Design review of a minibinder against a Dermatophilaceae STAS/SEC14 domain-containing protein

The target, possibly one domain of the full protein: MVTTQIEPGTNVVTIEVGGDLGADEMAACRRTLEEVEAEHGSLRLLARYGDVDLTRIAPRAYLEDLENVPLVRHVERCAIVAHQRWVRAVSELGGRIVPGELRTFDRGETDAARAWLLS

The starting binder, 69 residues long: SKKDLKIALELLEIKMAAVIYILKNYEDDIEEYKEDFGKDSKPPTRDDLKYPYNMTLELYNKVLKKYKQ

The two are predicted to dock like this:
Amino acid sequence: MVTTQIEPGTNVVTIEVGGDLGADEMAACRRTLEEVEAEHGSLRLLARYGDVDLTRIAPRAYLEDLENVPLVRHVERCAIVAHQRWVRAVSELGGRIVPGELRTFDRGETDAARAWLLS
Amino acid sequence: SKKDLKIALELLEIKMAAVIYILKNYEDDIEEYKEDFGKDSKPPTRDDLKYPYNMTLELYNKVLKKYKQ
Repeated sequence: MVTTQIEPGTNVVTIEVGGDLGADEMAACRRTLEEVEAEHGSLRLLARYGDVDLTRIAPRAYLEDLENVPLVRHVERCAIVAHQRWVRAVSELGGRIVPGELRTFDRGETDAARAWLLS
Repeated sequence: SKKDLKIALELLEIKMAAVIYILKNYEDDIEEYKEDFGKDSKPPTRDDLKYPYNMTLELYNKVLKKYKQ
């Protein structure tokens, strides 16, 4: 499941990730990110990872994720909210490709993450 | 573009690193899986993790070939 919600009037997009990951959901998320980037010139992401199982990712979803690569250069802040240790560890590596700042937060820290993205 | 291909390679390396991290910490990750999905859940086996790794590696090699052209 991948769902998106725009913080109205801002470049902040909340993305919820967990369970089964399909290509159609990921494509819809990408289109939302493209729309926000086109309107605001940049992106700030709140990515909330629920219970992620890498074996439950559809083959086409792997290809769809690569379609996000052009958007990465426009991410000025990325907040990762995750409980799973491997998700947090791997997300820290994402700081290498995000031009802005990437921070990780624990599952109970969503409000702090949102506040940082809105500041 | 060469910049986009380089970012794609880095992303795919990070995804492969995720599988390696899970394998290195397998027993702790399985305990966490059961806390998250329930003690009666069936976590992936080490062998099941070959799927995400091999899928990512195949994409990595395709992108790498394009990057070197």

The site was a largely hydrophobic, helical surface that included target Y62, L66, V69, W86, V90, L93 and I97. Its charged groups included acidic D51, D53 and D65 and basic R73, R85 and R96. The binder laid its first helix across most of this surface, while a loop and its second helix met the target between D53 and L63.

All structures and binding changes described here were computational predictions, not experimental observations. Each mutant was built from and compared with the incumbent, the best design up to that point.

The first mutant combined A17Q and Y51L. Binder A17 had only grazed target L93, while Y51 had rested on target Y62 and hydrogen-bonded to the I57 backbone. With these mutations, the binder was predicted to bind worse. Q17 settled against L93, but L51 made no lasting contact, so losing the tyrosine's interactions was the likelier cause.

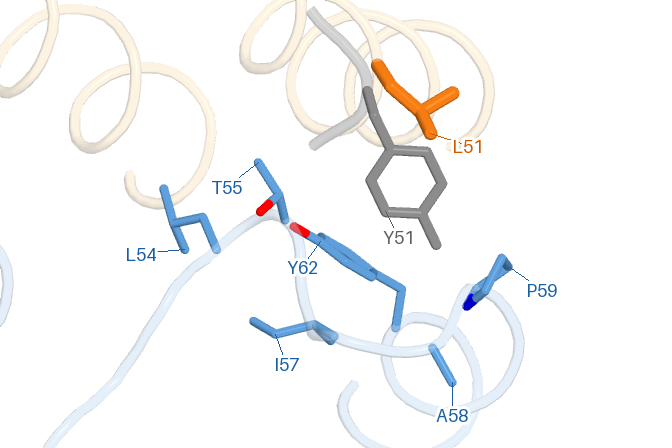
Y51L near target I57 and Y62, with the old side chain in gray, the new one in orange and target residues in blue. In every panel, a dashed line is a polar contact in that particular model; a bond that most other predictions lack is treated as absent in the text.

E13D and V19R changed two first-helix residues that had only brushed target R96 and L54, respectively. The pair was predicted to be severely detrimental to binding. The binder could not be placed reliably, leaving no contacts to interpret. A long, charged arginine may have fitted poorly beside hydrophobic L54, though E13D could also have contributed.

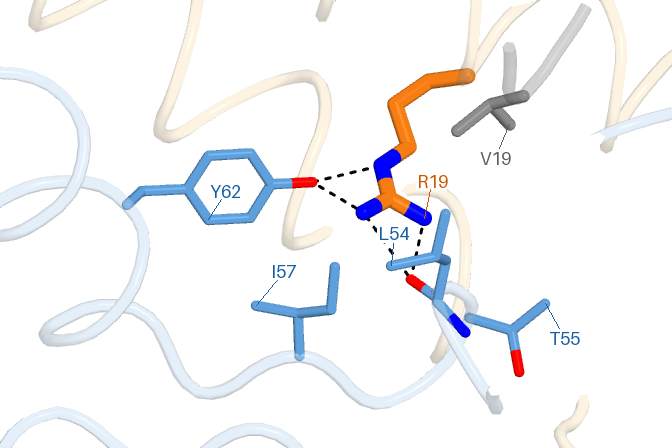
V19R beside target L54, T55, I57 and Y62.

I14Y and L59I altered one residue on each helix. Binder I14 had lain against target L93, and L59 against target Y62 and L63. Together the mutations sharply reduced predicted binding. No trustworthy complex emerged, so the cause stayed open. Possibilities included a tyrosine hydroxyl stranded in nonpolar surroundings and a poor fit for the beta-branched isoleucine.

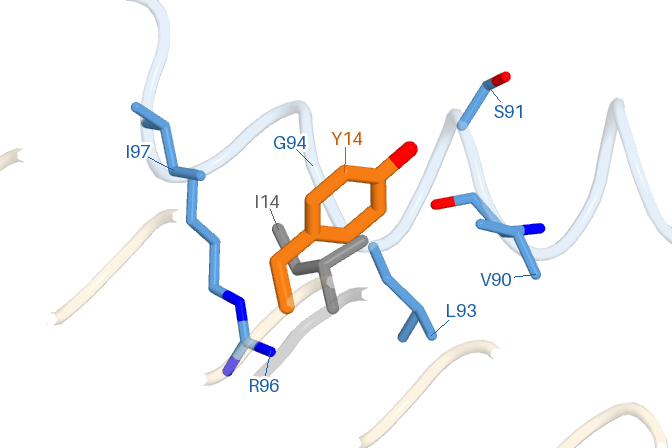
I14Y among target V90, L93, G94 and I97.

Next came D4E with Y21F. Binder D4 had touched target V69 and formed a salt bridge with R73, and Y21 had leaned on target W86 and A89. Against the incumbent, this mutant likely lost on binding. F21 kept the tyrosine's contacts, while E4 reached target P70 but gave up the salt bridge. Binder Y33 also lost its hydrogen bond to target D53, so the cost may have been spread over several places.

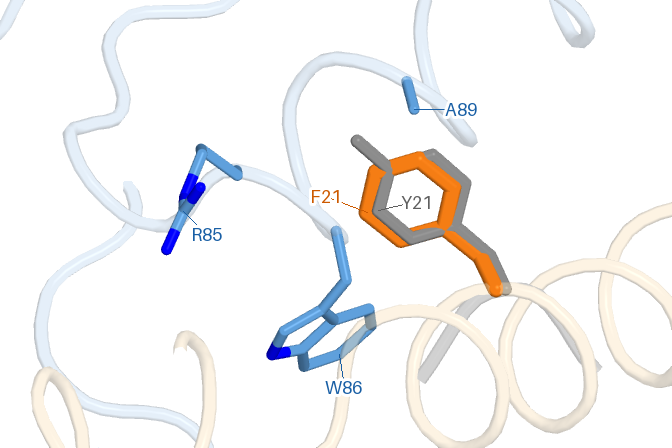
Y21F alongside target R85, W86 and A89.

P52Y and V63W put aromatic rings on the second helix, where P52 had sat against target L54 and T55, and V63 had scarcely reached target L66. In short, the prediction was much worse binding. No dependable bound arrangement was found. Either ring might have crowded the interface, or the proline might have been needed to shape the start of its helix.

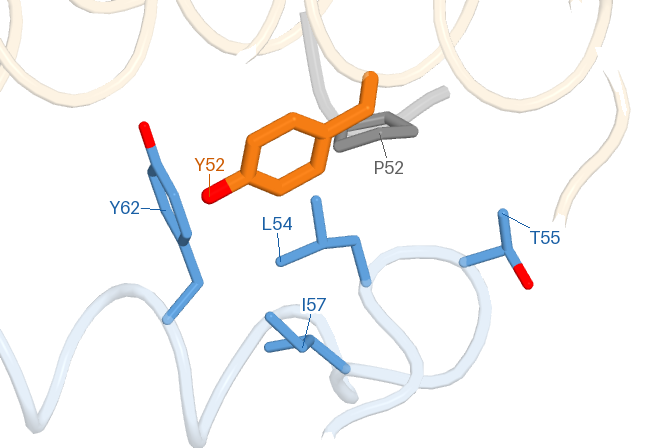
P52Y near target L54, T55, I57 and Y62.

L11V and A18W followed. Binder L11 had contacted target I97, and A18 had nestled against target W86 and V90. With both mutations made, the binder was expected to bind far worse. Its position on the target became uncertain. A plausible reading was that tryptophan overfilled a space suited to a methyl group, although the effect of L11V was not separated.

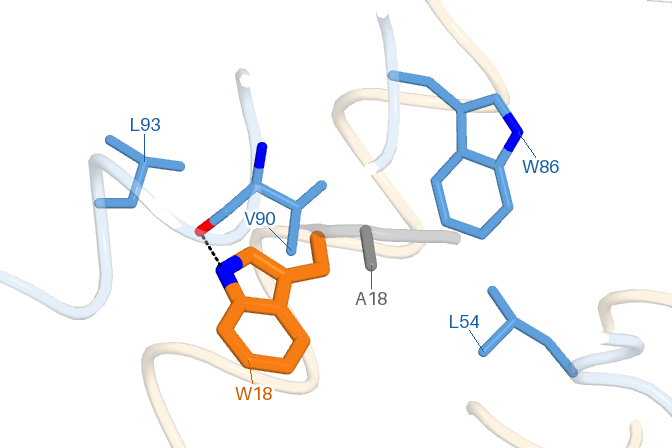
A18W among target L54, W86, V90 and L93.

D4N and A18G revisited binder D4, the partner of target R73, and A18, next to target W86 and V90. The pair was predicted to be roughly neutral for binding. N4 touched target V69 and P70 without a salt bridge, and G18 only skimmed V90, while binder I14 gained contact with V90 and L59 with target L66. Apparently the salt bridge was dispensable, or the new packing offset it.

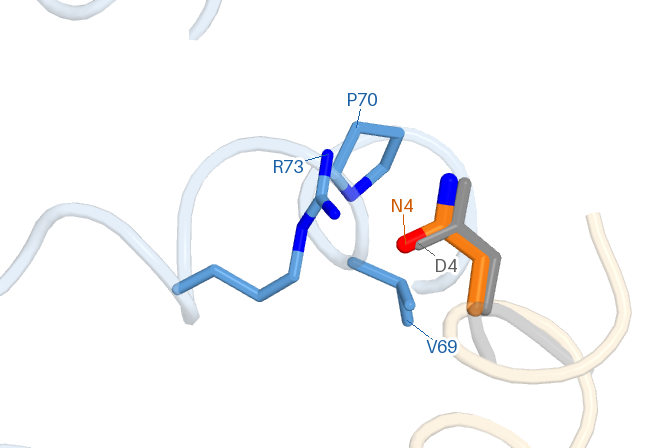
D4N beside target V69, P70 and R73.

I14W and T56W introduced tryptophans where binder I14 had met target L93 and T56 had lightly touched target Y62. Predicted binding hardly changed, and the starting design remained the incumbent. W14 spread over target V90, L93, G94 and I97 and hydrogen-bonded to the V90 backbone, while W56 reached target L54, I57 and Y62. Losses elsewhere, including the hydrogen bond from binder Y51 to target I57, may have cancelled these gains.

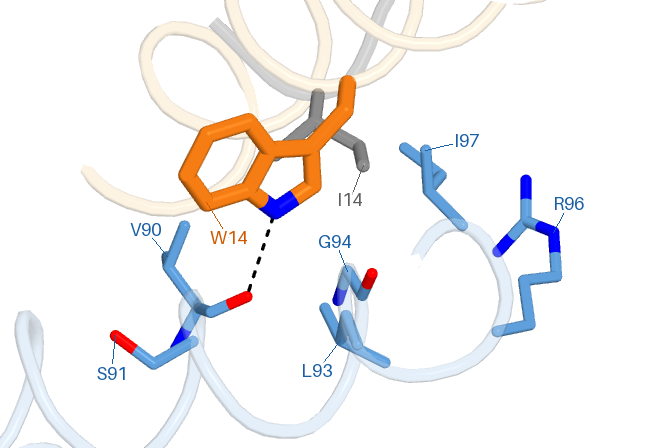
I14W among target V90, L93, G94 and I97.

L11Y was paired with D29Y. Binder L11 had rested on target I97, whereas D29 had no consistent partner on the target. This mutant likely won on binding and became the incumbent. Y11 kept I97, added contact with target D65 and V69, and hydrogen-bonded to D65, while Y29 lay against target W86. Either could have supplied the gain, since tyrosine offers both a ring for nonpolar surfaces and a hydroxyl for a nearby carboxylate.

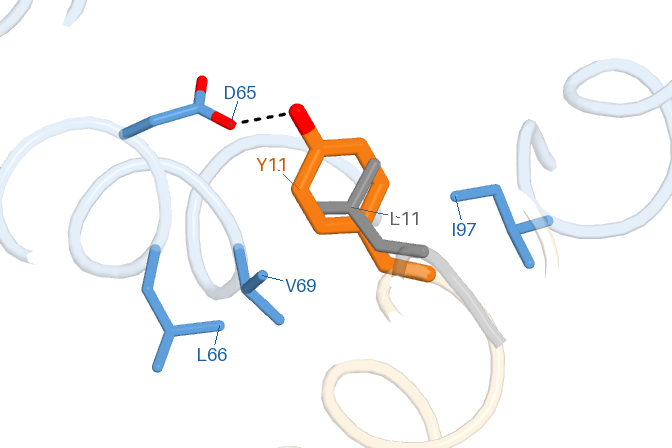
L11Y near target D65, L66, V69 and I97.

On this new background, I22E and P44Y changed binder I22, which had touched target W86, and the loop residue P44, which had touched target T55. The forecast was much weaker binding. Y44 contacted target D53 as well as T55, but E22 only grazed L54 and W86. Placing a charge in that hydrophobic patch seemed the more probable cause.

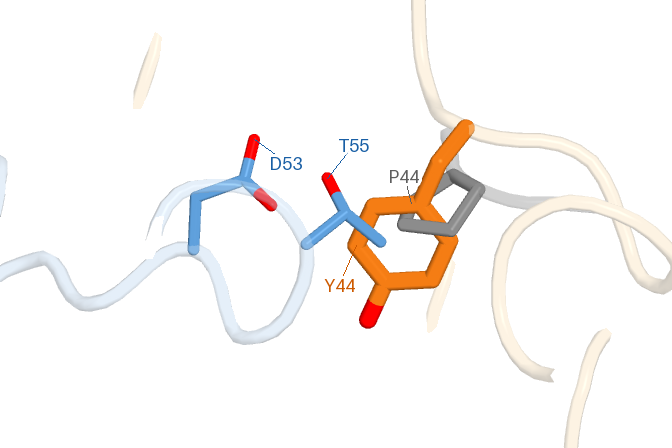
P44Y beside target D53 and T55.

D4V and I22F came next. In the incumbent, D4 had touched target P70 and paired with R73, and I22 had met target W86. With these mutations, the binder was predicted to bind less well. V4 retained only P70. F22 reached target L54, W86 and V90, but binder Y21 lost its hold on the latter two, suggesting that the larger ring gained contacts at its neighbor's expense.

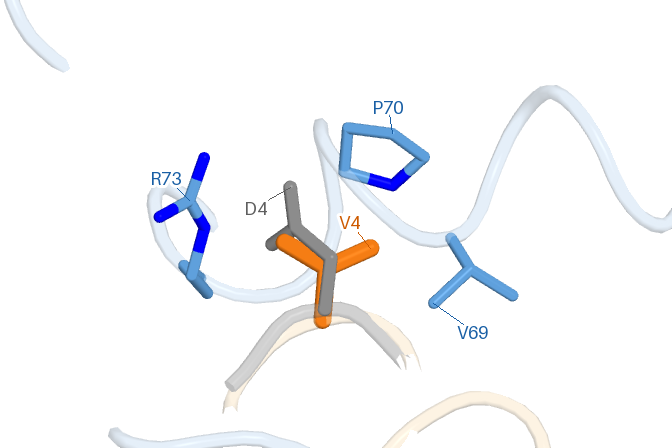
D4V near target V69, P70 and R73.

D4L and K15R addressed two salt bridges, binder D4 to target R73 and binder K15 to target D65. The combination was predicted to be about neutral for binding and was not kept. L4 touched only target P70, while R15 preserved the pairing with D65. Arginine seemed an adequate substitute for lysine, and the charge at position 4 again looked optional.

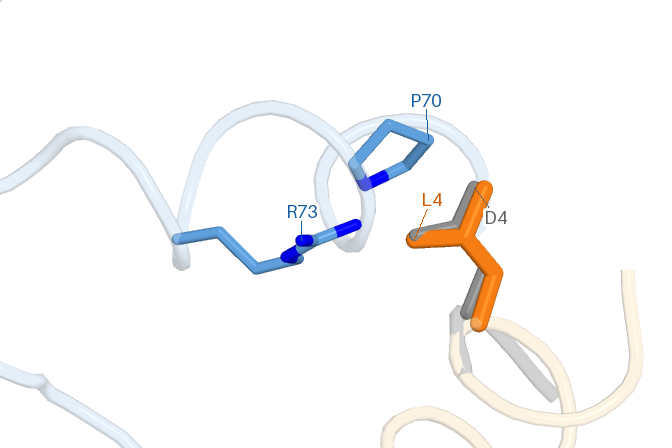
D4L beside target P70 and R73.

A18S and M55R added polarity where binder A18 had met target V90 and M55 had lain across target P59 and Y62. They left computed binding essentially unaltered. Both new residues kept those contacts, and R55 added a hydrogen bond to the P59 backbone. Serine was presumably small enough to fit, and arginine's aliphatic stem could stand in for methionine.

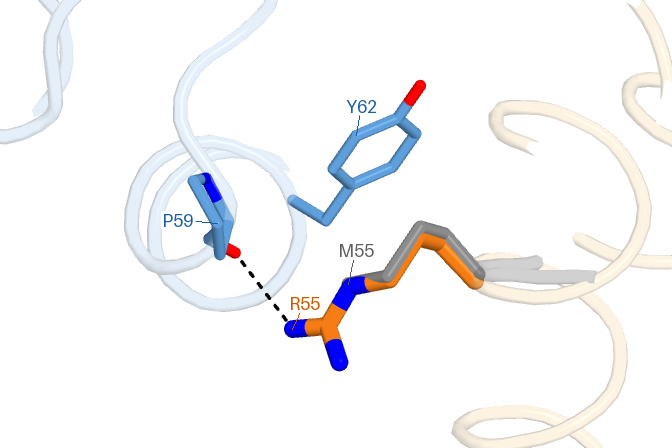
M55R alongside target P59 and Y62.

K15Y was combined with Y51F. Binder K15 had paired with target D65, and Y51 had contacted target T55 and Y62 while hydrogen-bonding to the I57 backbone. Against the incumbent, the mutant likely lost on binding. Y15 touched Y62 and replaced the salt bridge with a hydrogen bond, while F51 had no stable contact. This suggested that the hydroxyl held the ring of Y51 in place, though the lost charge at position 15 could also have mattered.

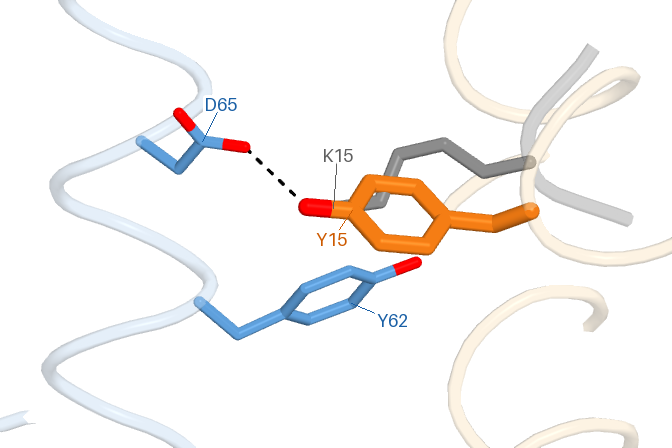
K15Y near target Y62 and D65.

I7L and A17E changed binder I7, which had lain against target V69 and R73, and A17, which had just brushed target L93. The prediction was better binding, and both mutations passed into the new incumbent. L7 contacted target V69 and I97, and E17 formed a salt bridge with target R96. Another appeared between binder E35 and target R85. Better charge pairing probably helped, but its share could not be separated from that of the leucine.

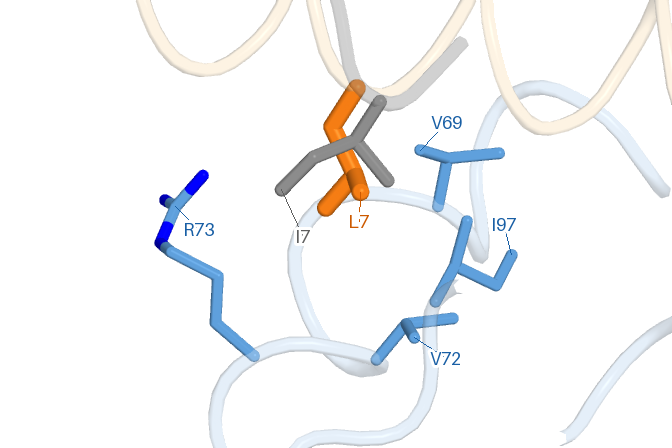
I7L among target V69, V72, R73 and I97.

Y11L restored the original leucine, alongside F37H. Binder Y11 had touched target V69 and I97 and hydrogen-bonded to D65, and F37 had rested on target D51 and V52. With both made, the binder was expected to bind about equally well, so the incumbent stayed. L11 kept only I97, while H37 hydrogen-bonded to D51. Either the new bond compensated, or Y11 had contributed less than its contacts implied.

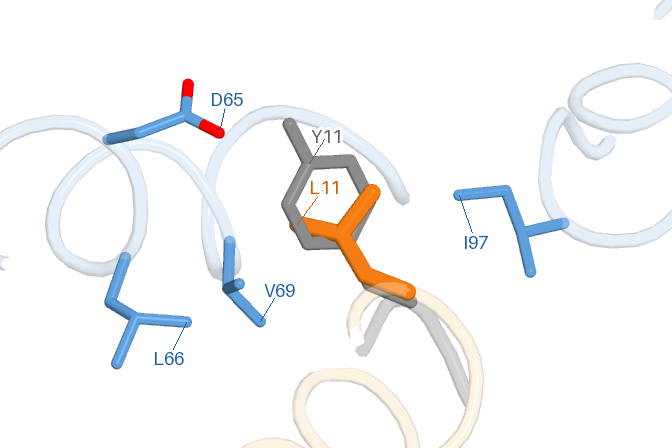
Y11L near target D65, L66, V69 and I97.

K3A and E32D shortened two charged side chains. Binder K3 had scarcely met target R73, while E32 had touched target Q84, formed a salt bridge with R85 and hydrogen-bonded to the backbone of R85 and W86. The pair was predicted to be neutral for binding and was not adopted. D32 kept those polar interactions, which probably explained the tie, and the A3 backbone hydrogen-bonded to R73. Target R85 also exchanged binder E35 for D28 as a partner.

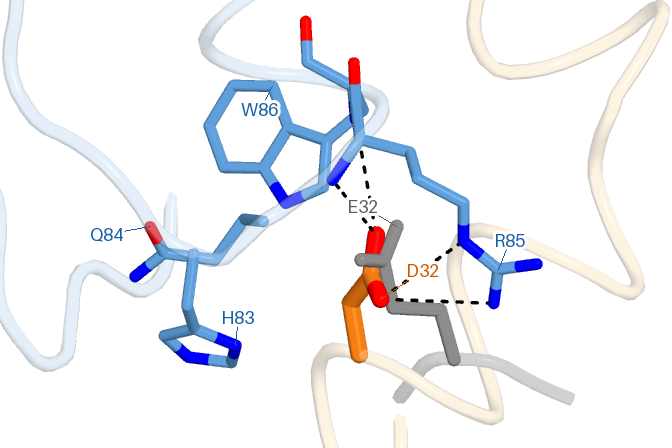
E32D beside target H83, Q84, R85 and W86.

The best design overall carried I7L, L11Y, A17E and D29Y. It was predicted to bind far better than the start, with a confidently modelled interface.

Its sequence: SKKDLKLALEYLEIKMEAVIYILKNYEDYIEEYKEDFGKDSKPPTRDDLKYPYNMTLELYNKVLKKYKQ

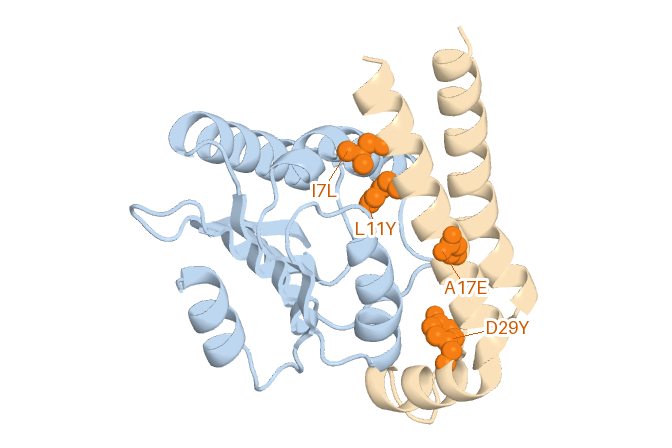
The whole final complex, with the target in pale blue, the binder in pale orange and the side chains changed from the start as orange spheres.

Taken together, the predictions favored a hydrophobic first-helix face, with binder L7 and Y11 over target V69 and I97, I14 on L93, and Y21, I22 and Y29 around target W86, A89 and V90. On the second helix, they favored keeping binder Y51, since neither leucine nor phenylalanine stayed in contact there. Binder P52, M55 and L59 completed the packing from target L54 to L66.

Around that core they favored complementary charges: an acid at binder position 17 for target R96, glutamate or aspartate at 32 for target R85 and the adjoining backbone, and lysine or arginine at 15 for target D65. The salt bridge from binder D4 appeared less important.

The predictions argued for keeping binder position 18 small and against charges at 19 or 22, a ring at 22, large aromatics at 52 and 63 together, or I14Y with L59I. Extra contacts alone did not ensure better predicted binding. Because every mutant carried two mutations, these preferences for single positions remained inferences.